# Nanobody mutations against signal recognition particle 19 kDa protein

The target is the signal recognition particle 19 kDa protein from Thermoprotei.

Target sequence: MGGSKRVVVVWPQYLDLTLPRRLGRKLPKNYSVAKPTLDELVSACKELKLECVAERDAKYCRTWYLGGSGRIIIHVSDDVRKLDLLKALSNKIRELRAMSSRSLPRSER

Starting nanobody, numbered sequentially rather than by an antibody scheme: QVQLVESGGGLVQAGGSLRLSCAASGFTISGLYMAWYRQAPGKEREWVAAIFGSGSSTKYADSVKGRFTISRDNAKNTVYLQMNSLKPEDTAVYYCYVLYYGSYWGQGTQVTVSA

Predicted structure:
Amino acid sequence: MGGSKRVVVVWPQYLDLTLPRRLGRKLPKNYSVAKPTLDELVSACKELKLECVAERDAKYCRTWYLGGSGRIIIHVSDDVRKLDLLKALSNKIRELRAMSSRSLPRSER
Amino acid sequence: QVQLVESGGGLVQAGGSLRLSCAASGFTISGLYMAWYRQAPGKEREWVAAIFGSGSSTKYADSVKGRFTISRDNAKNTVYLQMNSLKPEDTAVYYCYVLYYGSYWGQGTQVTVSA
Repeated sequence: MGGSKRVVVVWPQYLDLTLPRRLGRKLPKNYSVAKPTLDELVSACKELKLECVAERDAKYCRTWYLGGSGRIIIHVSDDVRKLDLLKALSNKIRELRAMSSRSLPRSER
Repeated sequence: QVQLVESGGGLVQAGGSLRLSCAASGFTISGLYMAWYRQAPGKEREWVAAIFGSGSSTKYADSVKGRFTISRDNAKNTVYLQMNSLKPEDTAVYYCYVLYYGSYWGQGTQVTVSA
């Protein structure tokens, strides 16, 4: 239900195209990106104007043995569905990767 | 085909109000991140306001906070920007933005605020 704030924990593994769902991917592959990093999550969160805190030392339980990935803690209102938030983060990372070669926002249409 | 069409721009005296509309087609806006940006002559395009979720997750640039309100009507597939207490420095082309697989922009609508 909307109207109050809540905390959503987002792990890079949630958006990772290269992982099967059993290892933590929460998005369908067509909404996912390959090997997203914590820095990319932080950048995406800033670009979406979301209130976020990074926890660099956190290790995801299903892939901890590959080294820590960190995680991001996002404060959103209750009316923001987790799936929509994950899609937005993934889509923003995709955009930022594309923009890194041009240093400019994407053009209209 | 993702399209955004802005409307509602025009000439208004300082202190006046305008409501911009952004009609979306080719996708459903529900749950998507949508925003308004503006660009004044000779300046970089700047973020103005954003809406996420069903409508209560909104953010505003400091320069418009308290004067502008972003909202959405999912049934009409439309995002609005209510602009009150307009100032000459609000003069710009206003662009609708959606994040959907990628970034998409409308054509822009001119807002001119006279002293």

Every structure and change in binding described here is computed, not measured.

## Round 1: L99->V

The binder's L99, in CDR3, packs against A88, N91 and K92 on a target helix. Does L99->V leave predicted binding better or worse than in the starting design?

Worse. Valine reaches only N91 and is probably too short for this patch. New contacts from binder S57 and S103 do not compensate, so the starting design remains the current lead.

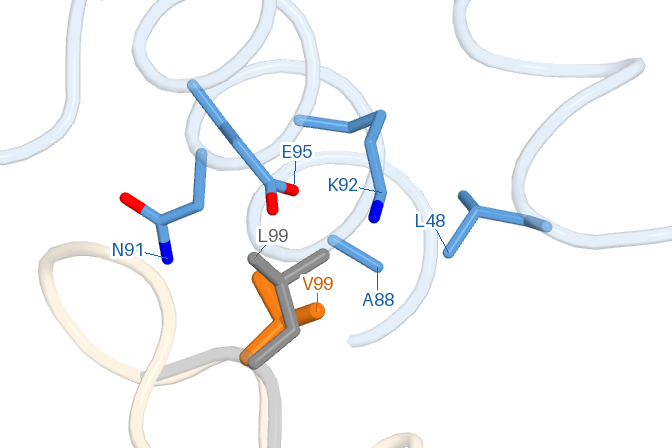
L99->V near target A88, N91 and K92, with the old side chain gray, the new one orange and target residues blue. Throughout, dashed lines are the polar contacts of just the one model drawn; the discussion ignores those that don't recur across predictions.

## Round 2: L99->F

Binder L99 again starts against target A88, N91 and K92. What impact does L99->F have on predicted binding strength?

It decreases sharply, and no reliable bound arrangement emerges. The rigid ring may be too bulky for this spot.

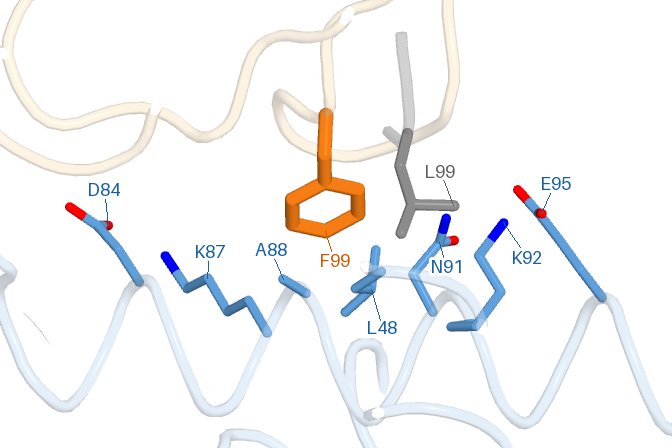
L99->F near target A88, N91 and K92.

## Round 3: S54->T and G55->N

In CDR2, binder S54 and G55 both hydrogen-bond to D79 on a target loop. What do S54->T and G55->N do to the modelled strength of the complex?

Nothing notable, and neither is kept. T54 preserves serine's contacts, while N55 makes no lasting ones. Binder S56 lets go of D79, but S57 bonds to target S77 and D79, perhaps offsetting the losses.

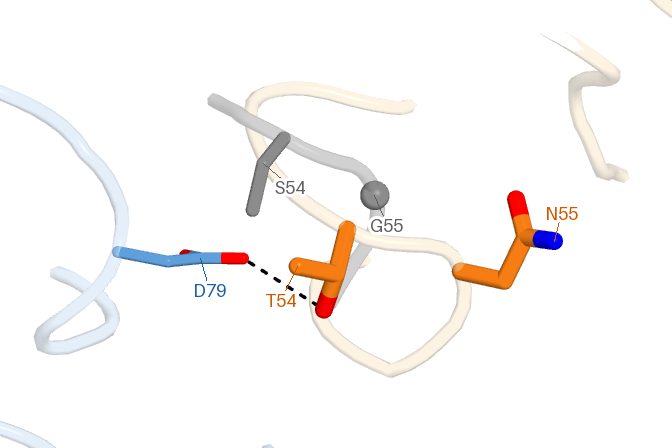
S54->T and G55->N beside target D79.

## Round 4: Y33->R

Binder Y33, in CDR1, rests against target L48. Is Y33->R predicted to make the binder stickier?

No, far less sticky, with no dependable placement on the target. A charged, flexible side chain is probably a poor substitute for a ring against leucine.

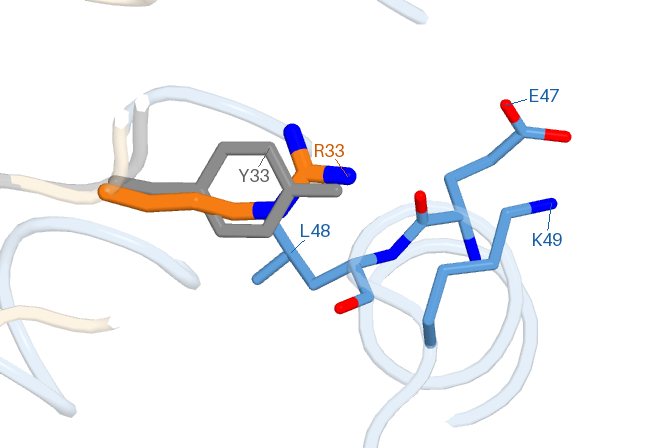
Y33->R superimposed on the earlier design's pose, near target E47, L48 and K49.

## Round 5: S54->D

Binder S54 hydrogen-bonds to target D79 through both side chain and backbone. How does S54->D affect the computed favourability of binding?

It drops steeply, and the binding geometry becomes uncertain. Repulsion between the new aspartate and D79 is a likely cause.

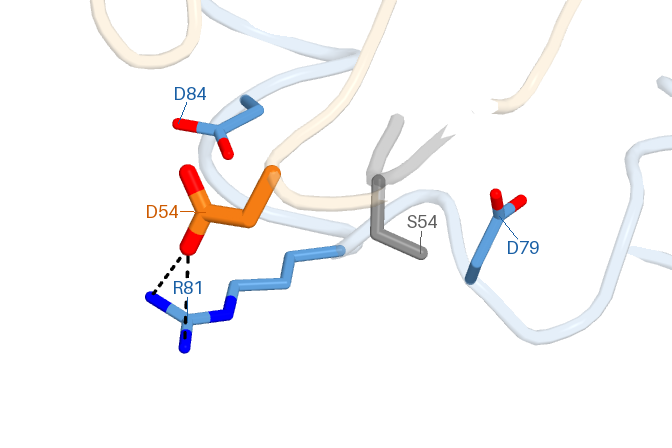
S54->D near target D79, R81 and D84.

## Round 6: G55->L and L99->F

Binder G55 bonds to target D79 through its backbone, and L99 lies against the target helix. Would you expect G55->L with L99->F to destabilise the complex?

Yes, it is predicted to be much less stable, with no trustworthy pose. L99->F does similar damage alone, so the effect of L55 is unknown.

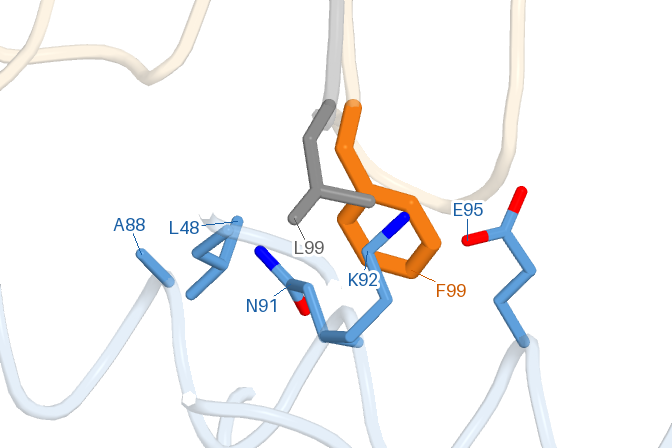
L99->F superimposed on the earlier design's pose, near target A88, N91 and K92.

## Round 7: Y33->M and S54->N

Binder Y33 contacts target L48, and S54 holds target D79. Do Y33->M and S54->N leave predicted binding better or worse than in the current lead?

Far worse, and the binder cannot be placed reliably. Losing the ring at 33 may matter, but the two mutations cannot be separated.

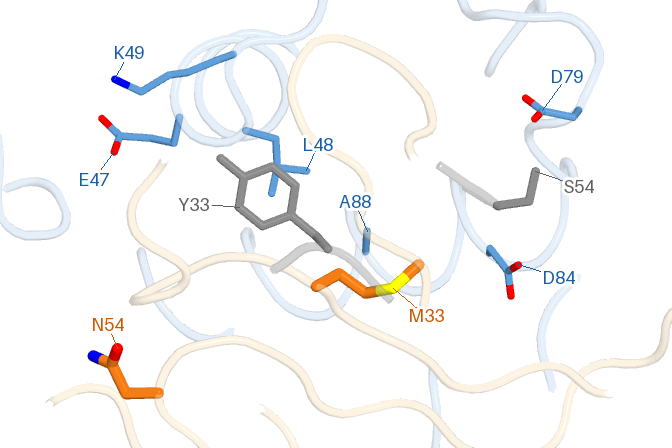
Y33->M and S54->N near target L48 and D79.

## Round 8: S57->R and Y97->K

Binder S57 only grazes target S77, D79 and V80, while Y97 in CDR3 hydrogen-bonds to target K92 and E95. What impact do S57->R and Y97->K have on predicted binding strength?

It falls greatly, leaving no convincing complex. Lysine might be repelled by K92, or arginine might crowd the target loop; either could be responsible.

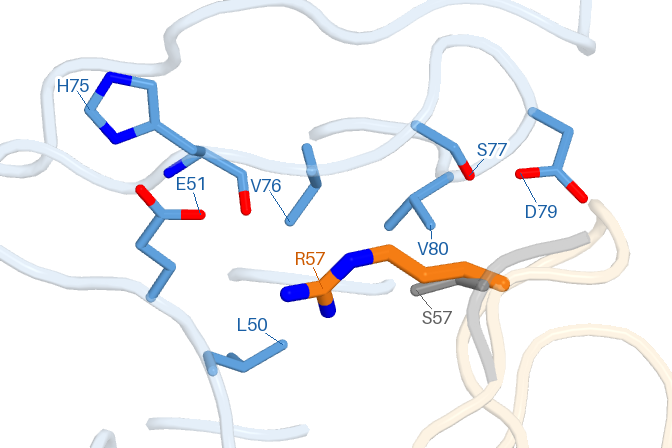
S57->R superimposed on the earlier design's pose, near target S77, D79 and V80.

## Round 9: Y100->K

Binder Y100, in CDR3, makes only glancing contact with target N91. What does Y100->K do to the modelled strength of the complex?

Nothing notable, so it is not kept. K100 forms a backbone hydrogen bond to N91, and the tyrosine ring appears dispensable.

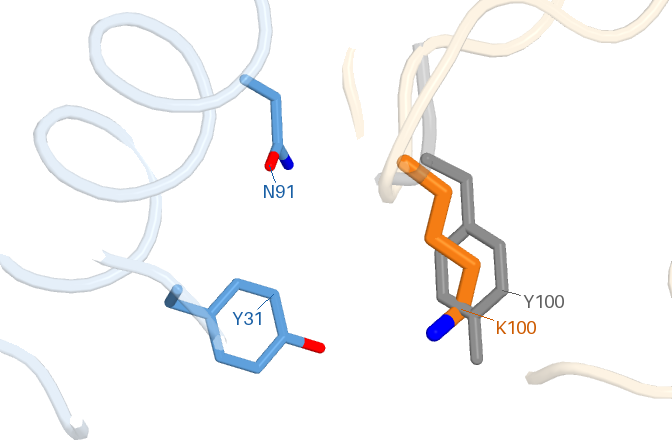
Y100->K near target Y31 and N91.

## Round 10: S54->I

The hydroxyl of binder S54 bonds to target D79. Is S54->I predicted to make the binder stickier?

No, about equally sticky, and the current lead stands. Isoleucine bonds backbone to backbone with D79 and packs against target D79 and R81. That packing may offset the lost side-chain bonds from binder positions 54 and 56.

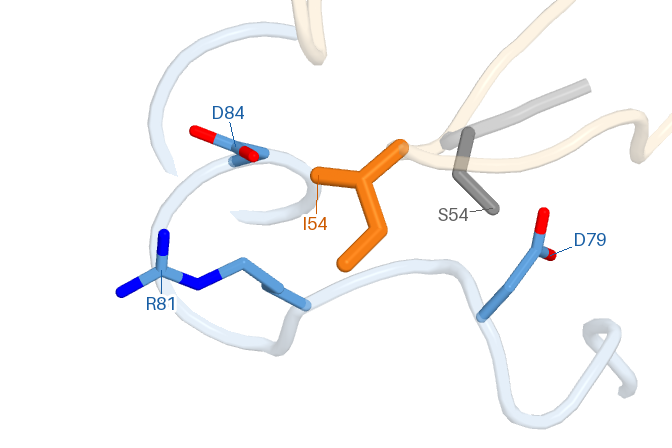
S54->I near target D79, R81 and D84.

## Round 11: Y33->L and L99->F

Binder Y33 sits against target L48, and L99 against target A88, N91 and K92. How do Y33->L and L99->F affect the computed favourability of binding?

It goes far down, with no credible bound structure. L99->F could account for this alone, so little is learned about L33.

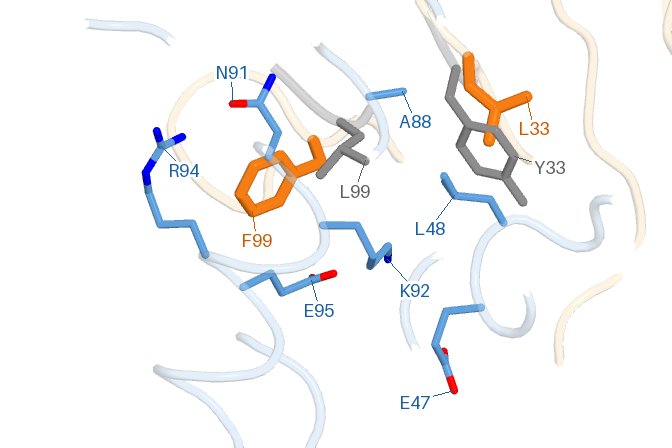
Y33->L and L99->F superimposed on the earlier design's pose, near target L48, A88, N91 and K92.

## Round 12: G31->R

Binder G31, in CDR1, scarcely reaches target D84. Would you expect G31->R to destabilise the complex?

No, the complex is predicted to be stabilised. Arginine forms a salt bridge with D84 and packs against target R81, which apparently outweighs the nearness of their like charges. This design becomes the current lead.

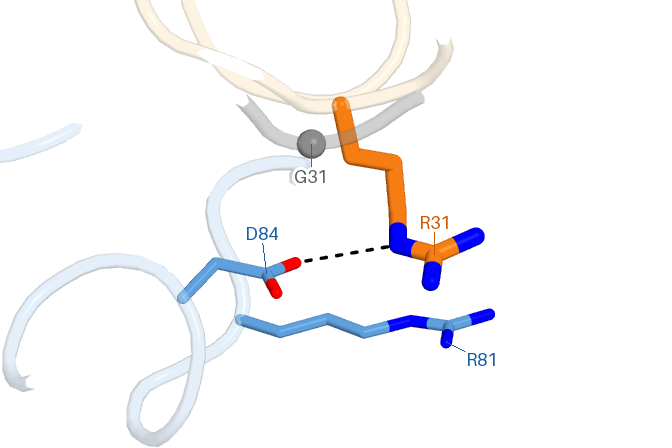
G31->R near target R81 and D84.

## Round 13: G53->S

Binder G53, in CDR2, lightly brushes target D79 and V80. Does G53->S leave predicted binding better or worse than in the current lead?

Far worse. Serine bonds to the backbone of D79 and packs against V80, but binder S54 and G55 lose backbone bonds to D79. Even a small side chain seems to disturb the loop's fit, so glycine stays.

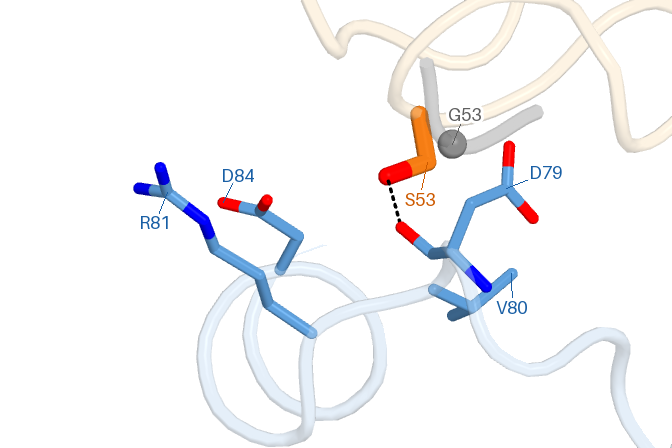
G53->S near target D79 and V80.

## Round 14: Y100->D

Binder Y100 still only skims target N91. What impact does Y100->D have on predicted binding strength?

It increases, and D100 joins R31 in the current lead. D100 makes a backbone bond to N91, while binder Y101 gains packing and a backbone bond with target R94. Lysine also bonded to N91 without benefit, so the gain more likely comes from Y101, or from a negative charge suiting this basic helix.

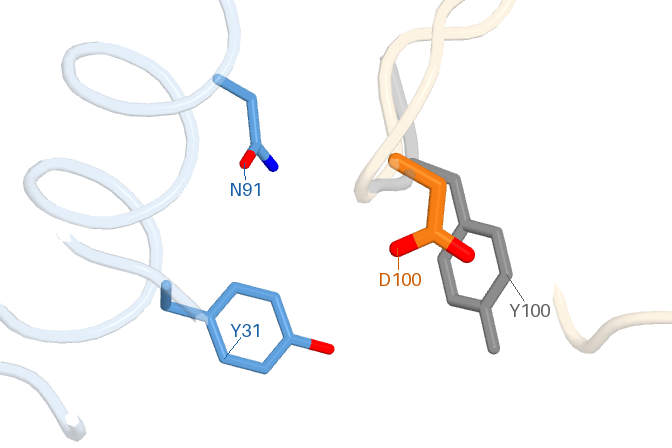
Y100->D near target Y31 and N91.

## Round 15: Y33->W and S54->Y

In the current lead, binder Y33 packs against target L48 and bonds to its backbone, while S54 bonds to target D79. What do Y33->W and S54->Y do to the modelled strength of the complex?

They strengthen it, and both are carried forward. W33 keeps both interactions with L48. Y54 retains backbone bonds to D79 and packs against target D79 and R81, though binder S57 loses a bond to D79. Larger rings may cover more surface, but neither mutation can be credited alone.

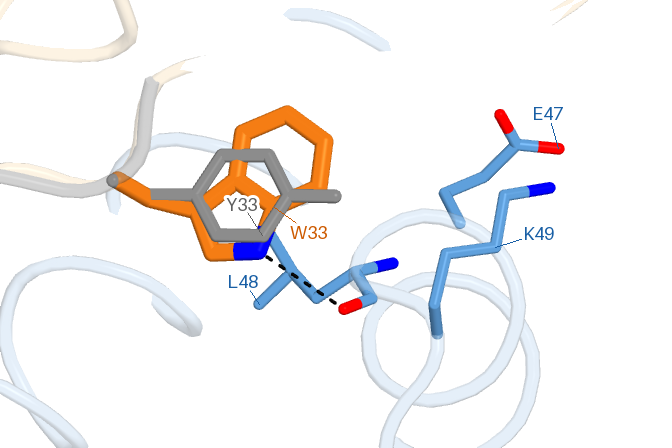
Y33->W near target E47, L48 and K49.

## Round 16: Y54->K

Binder Y54 lies against target D79 and R81. Is Y54->K predicted to make the binder stickier?

No, about equally sticky, so tyrosine stays. Lysine keeps the backbone bonds to D79, and binder S57 regains one. The packing of position 54 against R81 disappears, as does binder R31's salt bridge with target D84. A ring at 54 therefore seems optional.

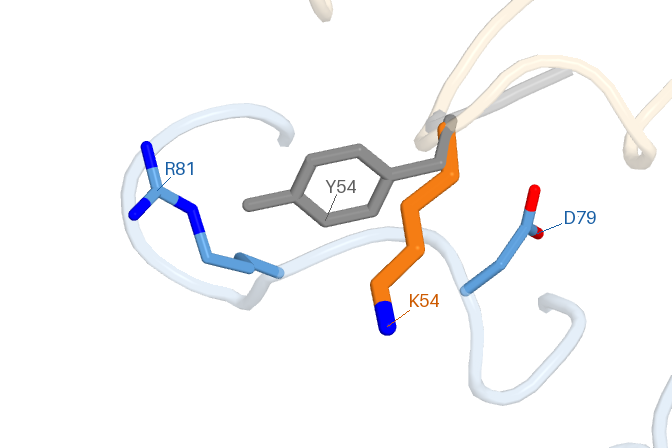
Y54->K near target D79 and R81.

## Round 17: L99->M

Binder L99 still rests against target A88, N91 and K92. How does L99->M affect the computed favourability of binding?

It goes down, and leucine stays. Methionine touches the same residues, but binder D100 loses its bond to N91, and Y101 trades packing on target R94 for N30. Leucine's shape may position the neighbouring loop residues better.

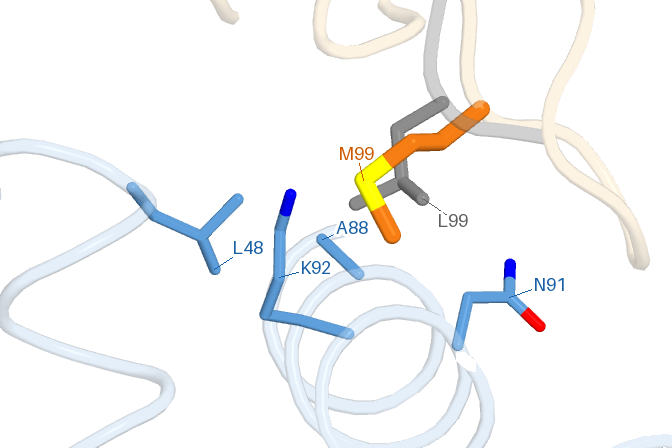
L99->M near target A88, N91 and K92.

## The resulting design

The best design comes from round 15 and carries G31->R, Y33->W, S54->Y and Y100->D. It is predicted to bind far better than the start, with a confidently modelled interface.

Final sequence: QVQLVESGGGLVQAGGSLRLSCAASGFTISRLWMAWYRQAPGKEREWVAAIFGYGSSTKYADSVKGRFTISRDNAKNTVYLQMNSLKPEDTAVYYCYVLDYGSYWGQGTQVTVSA

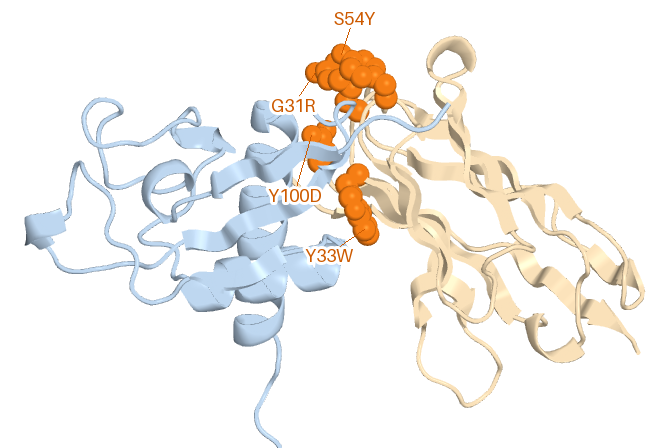
The final complex, with the target pale blue, the binder pale orange and the side chains that differ from the start as orange spheres.

## What this target wants

Along the target helix from A88 to E95, the predictions favor leucine at binder position 99 over shorter, more flexible or aromatic replacements, and aspartate at 100. Binder Y97 and S103 supply hydrogen bonds here, and Y101 meets target R94.

At the target's D79 loop, they favor preserving backbone bonds from CDR2, with glycine rather than serine at binder 53. Position 54 accepts varied side chains, but aspartate should be avoided. Nearby, arginine at binder 31 suits target D84.

Against target L48, they favor an aromatic residue at binder 33, and disfavor arginine. Binder F52 covers target V80, D84, L85 and A88, while W47 and K59 flank target K49; these binder positions are never mutated, so their preferences remain untested.